# Side-chain requirements of a minibinder for carp Mediator subunit 21

The site on Mediator of RNA polymerase II transcription subunit 21 from Cyprinus carpio poses a problem of mixed chemistry. Its helices present long nonpolar stretches interrupted by charged and amide side chains, so a partner must cover the former without stranding the latter.

Target sequence: MFSCVPLEYAQLFAALIARTAKDVDVLIDSLPSEESTAALQAASLRQLEEENQEAAARLEEVVYRGDMLLEKIQSALADIAQSQLRTRSGAPSQPLNKCFGWF

Starting binder, 80 residues with two helices at the interface: MSKKEKLRKLKKKKAKKLVLADFLEKGIEIIGSLAENSDDPEDLEVFVAAFEVFAVGVAYFQEYLKIQEELEEEEEKEAE

Backbone model:
């Protein structure tokens, strides 16, 4: 179940994510700068720092939910695979690792 | 770094986190729905494989962001 196919597609998907990230950078760099006072810039900086912390917390929450979903499905598969082990299939049934644990 | 450059950098970092979170959340919704509507172990194995591809891709991008932050911190120390 952990054939080379998941790894190749994961690398392709990571490249697509990286391309999207580059597009975000280009789009933000193409926006005109707003004229503002030093006080408004400082307030905006504090607000963006808070928003980045909130975005990071949201990303961590979604990663946790994804990890829980994966464990739930893998647990169901393990129950089925355990029932089938009486036929001595011998095929590996575990994924390579829990990728979310890398965080 | 000027405040304008710092604002732009923070906008970029925020946007990347939100895009990634939204992307992963949509993947969870799709795979979760498919898994809830199937009792077939062959289908469930496909859903796990598809989600693992998605999750590993997300993990690679998060590691990339972490490394970029560490490089920026090192540049700031050298600029002192």
């Amino acid at each position: 179940m952990f054939s080379c196919v998941p790894l190749e597609y994961a690398q392709l998907f990571a490249a697509l994510i990286a391309r999207t990230a580059k597009d975000v950078d280009v789009l933000i760099d193409s926006l005109p700068s707003e004229e503002s006072t030093a006080a408004l810039q400082a307030a905006s900086l504090r607000q963006l720092e808070e928003e980045n912390q909130e975005a990071a917390a949201r990303l961590e929450e979604v990663v946790y939910r994804g990890d829980m979903l994966l464990e739930k499905i893998q647990s169901a598969l393990a129950d089925i695979a355990q029932s089938q082990l009486r036929t001595r299939s011998g095929a590996p049934s575990q994924p390579l690792n829990k990728c979310f644990g890398w965080f | 770094m000027s405040k304008k450059e710092k604002l732009r950098k923070l906008k970029k970092k925020k946007a990347k986190k939100l895009v990634l979170a939204d992307f992963l959340e949509k993947g969870i919704e799709i795979i979760g729905s498919l898994a809830e509507n199937s009792d077939d172990p062959e289908d469930l194995e496909v859903f796990v494989a598809a989600f693992e591809v998605f999750a590993v891709g997300v993990a690679y991008f998060q590691e990339y962001l972490k490394i970029q932050e560490e490089l920026e911190e090192e540049e700031e120390k050298e600029a002192e």

All structures and binding outcomes here come from computation, not experiment. Each candidate mutates the best binder so far, called the reference, and is compared with it.

## 1. K11→T

The predicted binding verdict for K11→T is steady. Binder K11, in the first helix, lies against target I28 and L48, while the shorter threonine reaches only I28. This L48 contact appears dispensable, and the reference is unchanged.

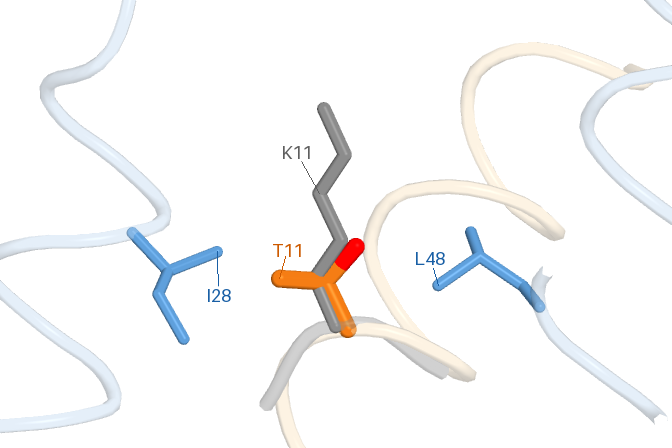
K11→T beside target I28 and L48, with the old side chain gray, the new one orange and target residues blue. These views use one predicted model apiece and draw its polar contacts as dashes; a bond that most other predictions lack is treated as absent in the text.

## 2. A59→L

For binding to the target, A59→L is computed to be a probable wash. In the binder's second helix, alanine touches target F103, whereas leucine meets V63. One nonpolar contact seems to substitute for another, and alanine stays.

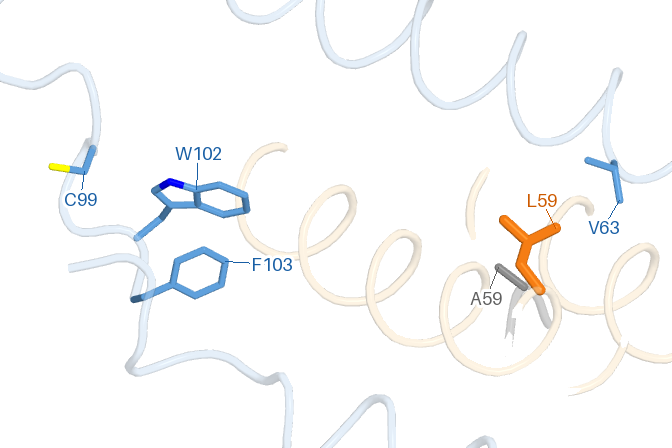
A59→L with target V63, C99, W102 and F103.

## 3. L10→V

Should L10→V be adopted, the target is predicted to be held far more weakly. Binder L10 rests on target L48 and forms a backbone hydrogen bond with N52. With valine, the complex cannot be placed reliably, so any explanation is tentative: a shorter, β-branched side chain may suit this helical position poorly. Leucine is retained.

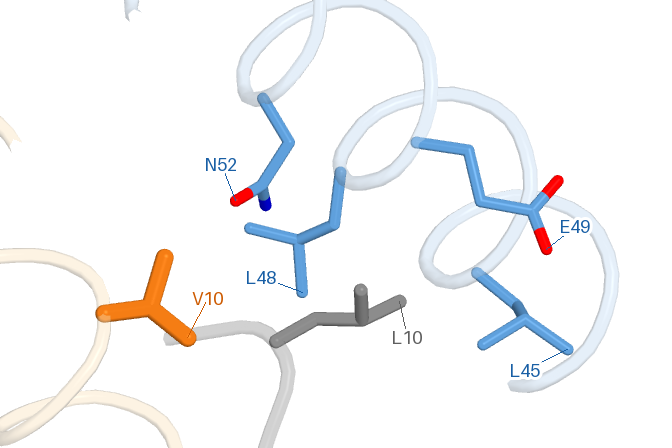
L10→V laid onto the earlier pose, near target L45, L48, E49 and N52.

## 4. V53→W

All told, the V53→W variant is expected to bind about as well as the reference. Valine, in the second helix, contacts target Y9, A10 and F13. Tryptophan keeps A10 but trades the aromatic partners for V5, so its bulk apparently relocates the packing without improving it. The mutation is not kept.

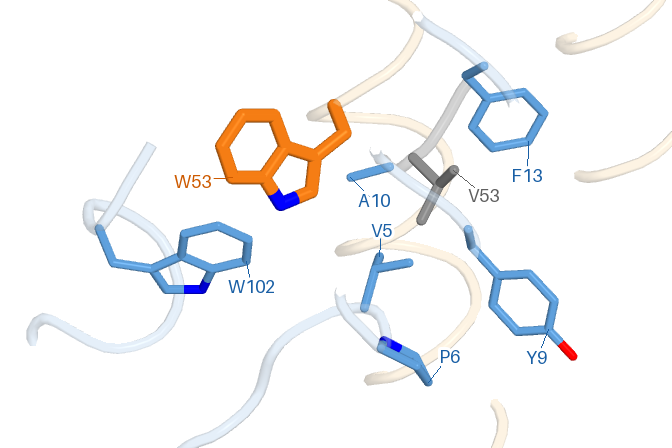
V53→W with target V5, Y9, A10 and F13.

## 5. L20→M

Under L20→M, the modelled interaction with the target is favoured. Leucine in the first helix touches target I17 and L59, and methionine keeps only L59 in this model. Elsewhere, binder K4 gains target S33 and binder Y60 gains A10, while binder K16 leaves A21. The flexible methionine may let the helices settle better, although its own contacts do not explain the gain. This candidate becomes the reference.

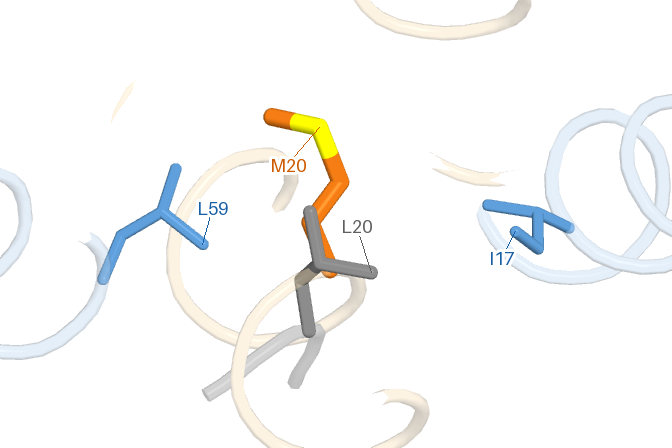
L20→M with target I17 and L59.

## 6. L10→I

The flag on L10→I is a large predicted affinity loss. Isoleucine touches target L48, E49 and N52, but the backbone hydrogen bond to N52 disappears. The pose shifts, and binder D22 loses its salt bridge to target R58. Valine and isoleucine both branch at the β-carbon, which suggests that shape matters here beyond hydrophobicity. L10 remains.

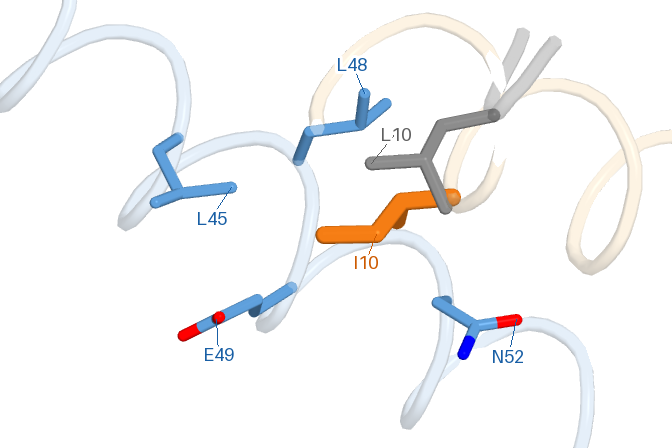
L10→I with target L45, L48, E49 and N52.

## 7. L34→V

The computed verdict for L34→V is greatly worsened binding. Neither side chain makes lasting contact with the target from this first-helix position, so direct contacts offer no explanation. Valine's lower helix propensity could disturb the binder itself, consistent with the loss of the bridge between binder D22 and target R58. The reference stands.

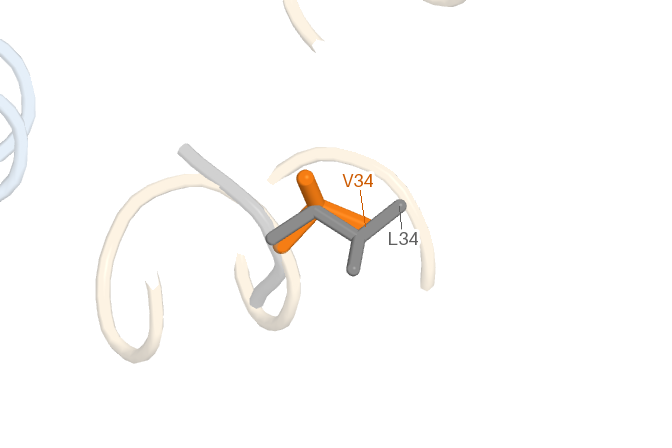
L34→V, with no target residue close enough to be drawn.

## 8. E45→R + F54→S + V58→L

The predicted effect of E45→R + F54→S + V58→L is a probable impairment. All three lie in the second helix. Position 45 still touches target L77 despite its reversed charge, and serine still meets target F13, though without an aromatic ring. Leucine gives up valine's marginal contact with target I17. Reduced nonpolar packing is a plausible cause, but no single mutation can be blamed, and none is kept.

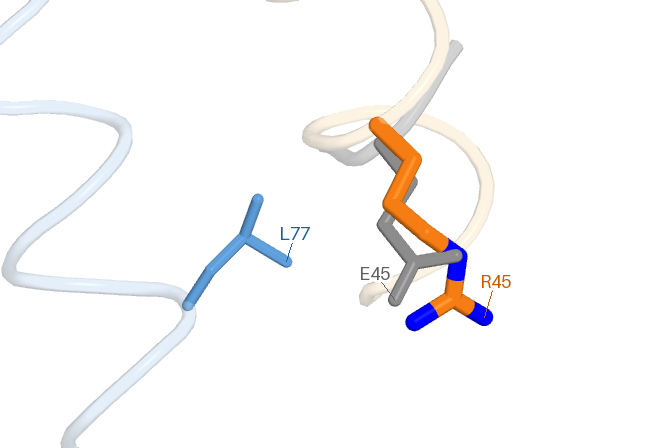
E45→R beside target L77.

## 9. R8→Y + K16→N + L44→I

With R8→Y + K16→N + L44→I, the target is expected to be held much more weakly. Tyrosine lies on target I28 in place of arginine's salt bridge to D29, and asparagine loses lysine's bridge to target D25. Isoleucine keeps target L77 but not I73. Binder K12 also loses its bridge to D29. Leaving these acidic residues without partners is probably costly, though the mutations are not separated. The set is dropped.

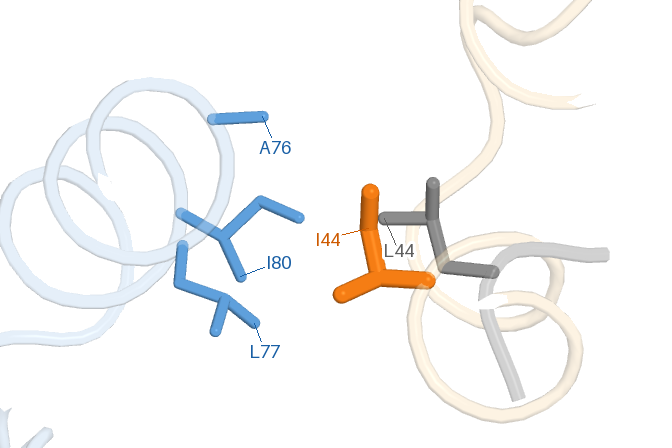
L44→I near target A76, L77 and I80, with the old binder laid onto the new pose.

## 10. K3→M + A15→I + K17→L

Overall, the K3→M + A15→I + K17→L variant is predicted to bind more strongly. Along the first helix, methionine preserves lysine's contacts with target Q41 and L45. Isoleucine sits against target V24 and I28, which alanine only grazes. Leucine gives up a hydrogen bond to target N52 but still covers A55 and A56. Better burial of nonpolar surface may explain the gain, which belongs to the set as a whole. This candidate is the new reference.

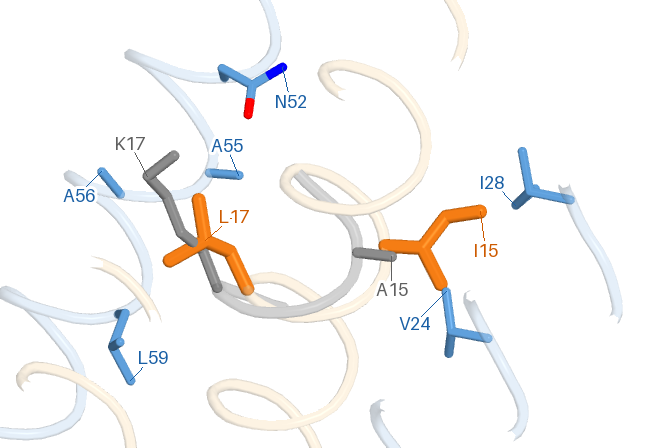
K17→L and A15→I with target V24, I28, N52, A55 and A56.

## 11. K12→R + I31→Y + D39→L

Under K12→R + I31→Y + D39→L, the computed interaction is strongly disfavoured. Arginine keeps lysine's packing against target D25 and I28 but moves the salt bridge from D29 to D25. Tyrosine only brushes target L69, which isoleucine contacts properly. Loop position 39 remains at the fringe of target I80. Either the redirected charge or the poorer packing could contribute, and the reference is unchanged.

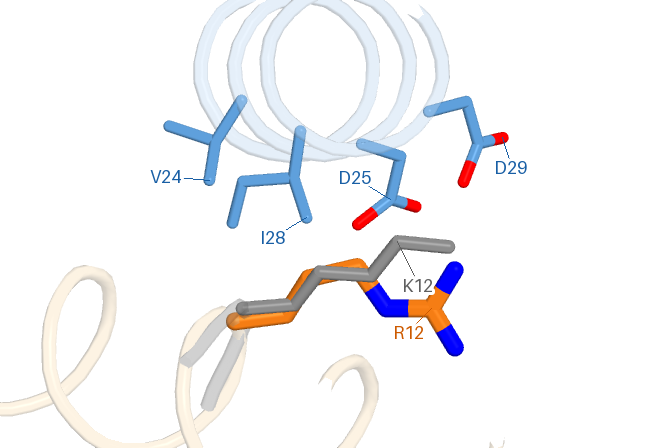
K12→R with target V24, D25, I28 and D29.

## 12. L7→V + K26→E + E45→R

The flag on L7→V + K26→E + E45→R is a predicted affinity loss. Valine keeps target S44, L45 and L48 but no longer reaches Q41. Position 26 has no persistent target contact with either charge, and arginine adds target F2 to the L77 contact. Binder F51 also loses target L70. These mixed changes identify no clear cause, and the set is not adopted.

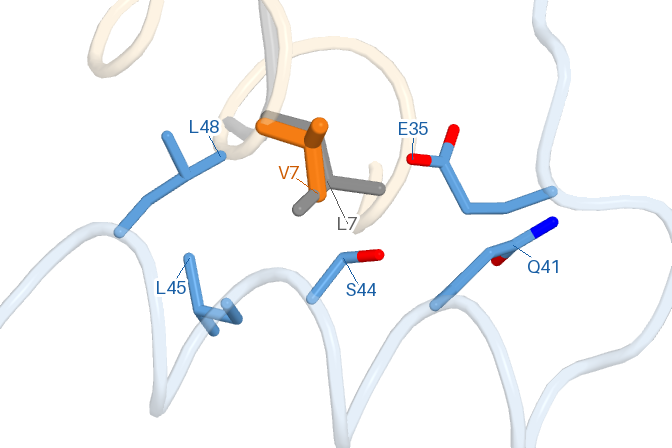
L7→V with target Q41, S44, L45 and L48.

## 13. K16→M

The modelled verdict for K16→M is worsened binding. Binder K16 lays its hydrocarbon stem on target A21 and V24 and pairs its charge with D25. Methionine retains only A21. Binder R8 picks up a bridge to D25, but this apparently does not compensate, and binder K12 loses its bridge to target D29. Lysine stays.

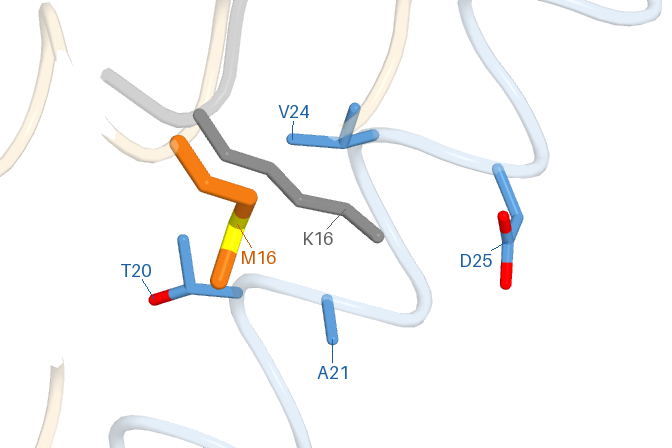
K16→M with target A21, V24 and D25.

## 14. K16→Q

For K16→Q, the prediction is a probable severe impairment. Glutamine holds none of lysine's contacts with target A21, V24 and D25. Its poorer showing than methionine suggests that both nonpolar packing and positive charge contribute here, which also fits the asparagine in candidate 9. The reference is kept.

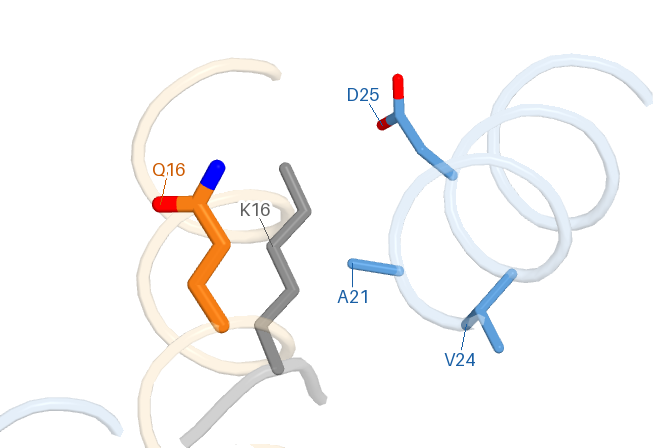
K16→Q with target A21, V24 and D25.

## 15. L7→V

Should L7→V be adopted alone, the target is predicted to be held about equally tightly. Valine loses target Q41 and S44 but keeps the nonpolar L45 and L48, which appear sufficient. The decline in candidate 12 therefore probably involves its charge reversals, alone or in combination with valine. L7 is retained.

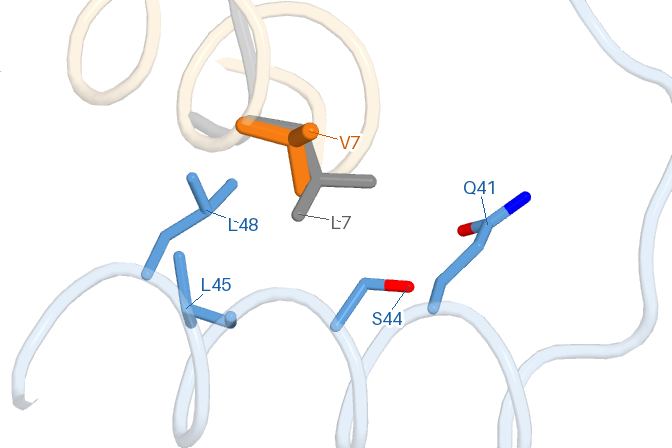
L7→V with target Q41, S44, L45 and L48.

## 16. F47→A

All told, the F47→A variant is computed to bind much like the reference. Both side chains make only glancing contact with target I73 from the second helix, and binder F51 gains contact with I73 in the variant. The ring at position 47 seems to add little to the interface. The mutation is not carried forward.

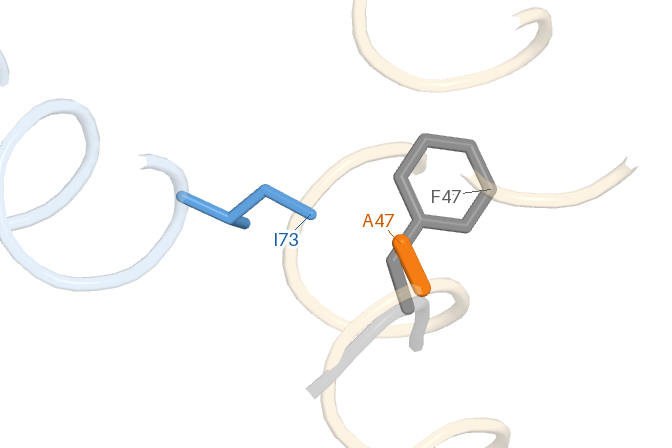
F47→A beside target I73.

## Final design and target preferences

The best design is candidate 10, carrying K3→M + A15→I + K17→L + L20→M. It is predicted to bind far better than the starting binder, with a confidently modelled interface.

Final sequence: MSMKEKLRKLKKKKIKLLVMADFLEKGIEIIGSLAENSDDPEDLEVFVAAFEVFAVGVAYFQEYLKIQEELEEEEEKEAE

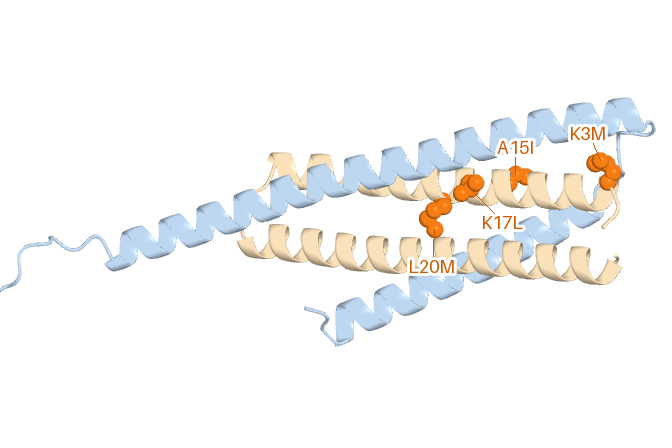
The final complex, with the target pale blue, the binder pale orange and side chains that differ from the start as orange spheres.

The predictions favor leucine at binder position 10, against target L48 and N52, and lysine at 16, spanning target A21, V24 and D25. They also favor methionine at 20, near target I17 and L59, and the nonpolar set M3, I15 and L17, whose members are tested only together.

The modelled interface pairs binder R8 and K12 with target D29, binder K14 with target E51, and binder D22 and E25 with target R58. Binder I31, L44, V48 and F51 cover the nonpolar stretch from target L69 to L77. These roles rest on contacts or combined mutations rather than single substitutions.

Binder positions 7, 11, 47, 53 and 59 tolerate the substitutions tried, without predicted gain. The predictions weigh against β-branched residues at 10, neutral replacements at 16, and valine at 34, even though that position makes no lasting contact with the target.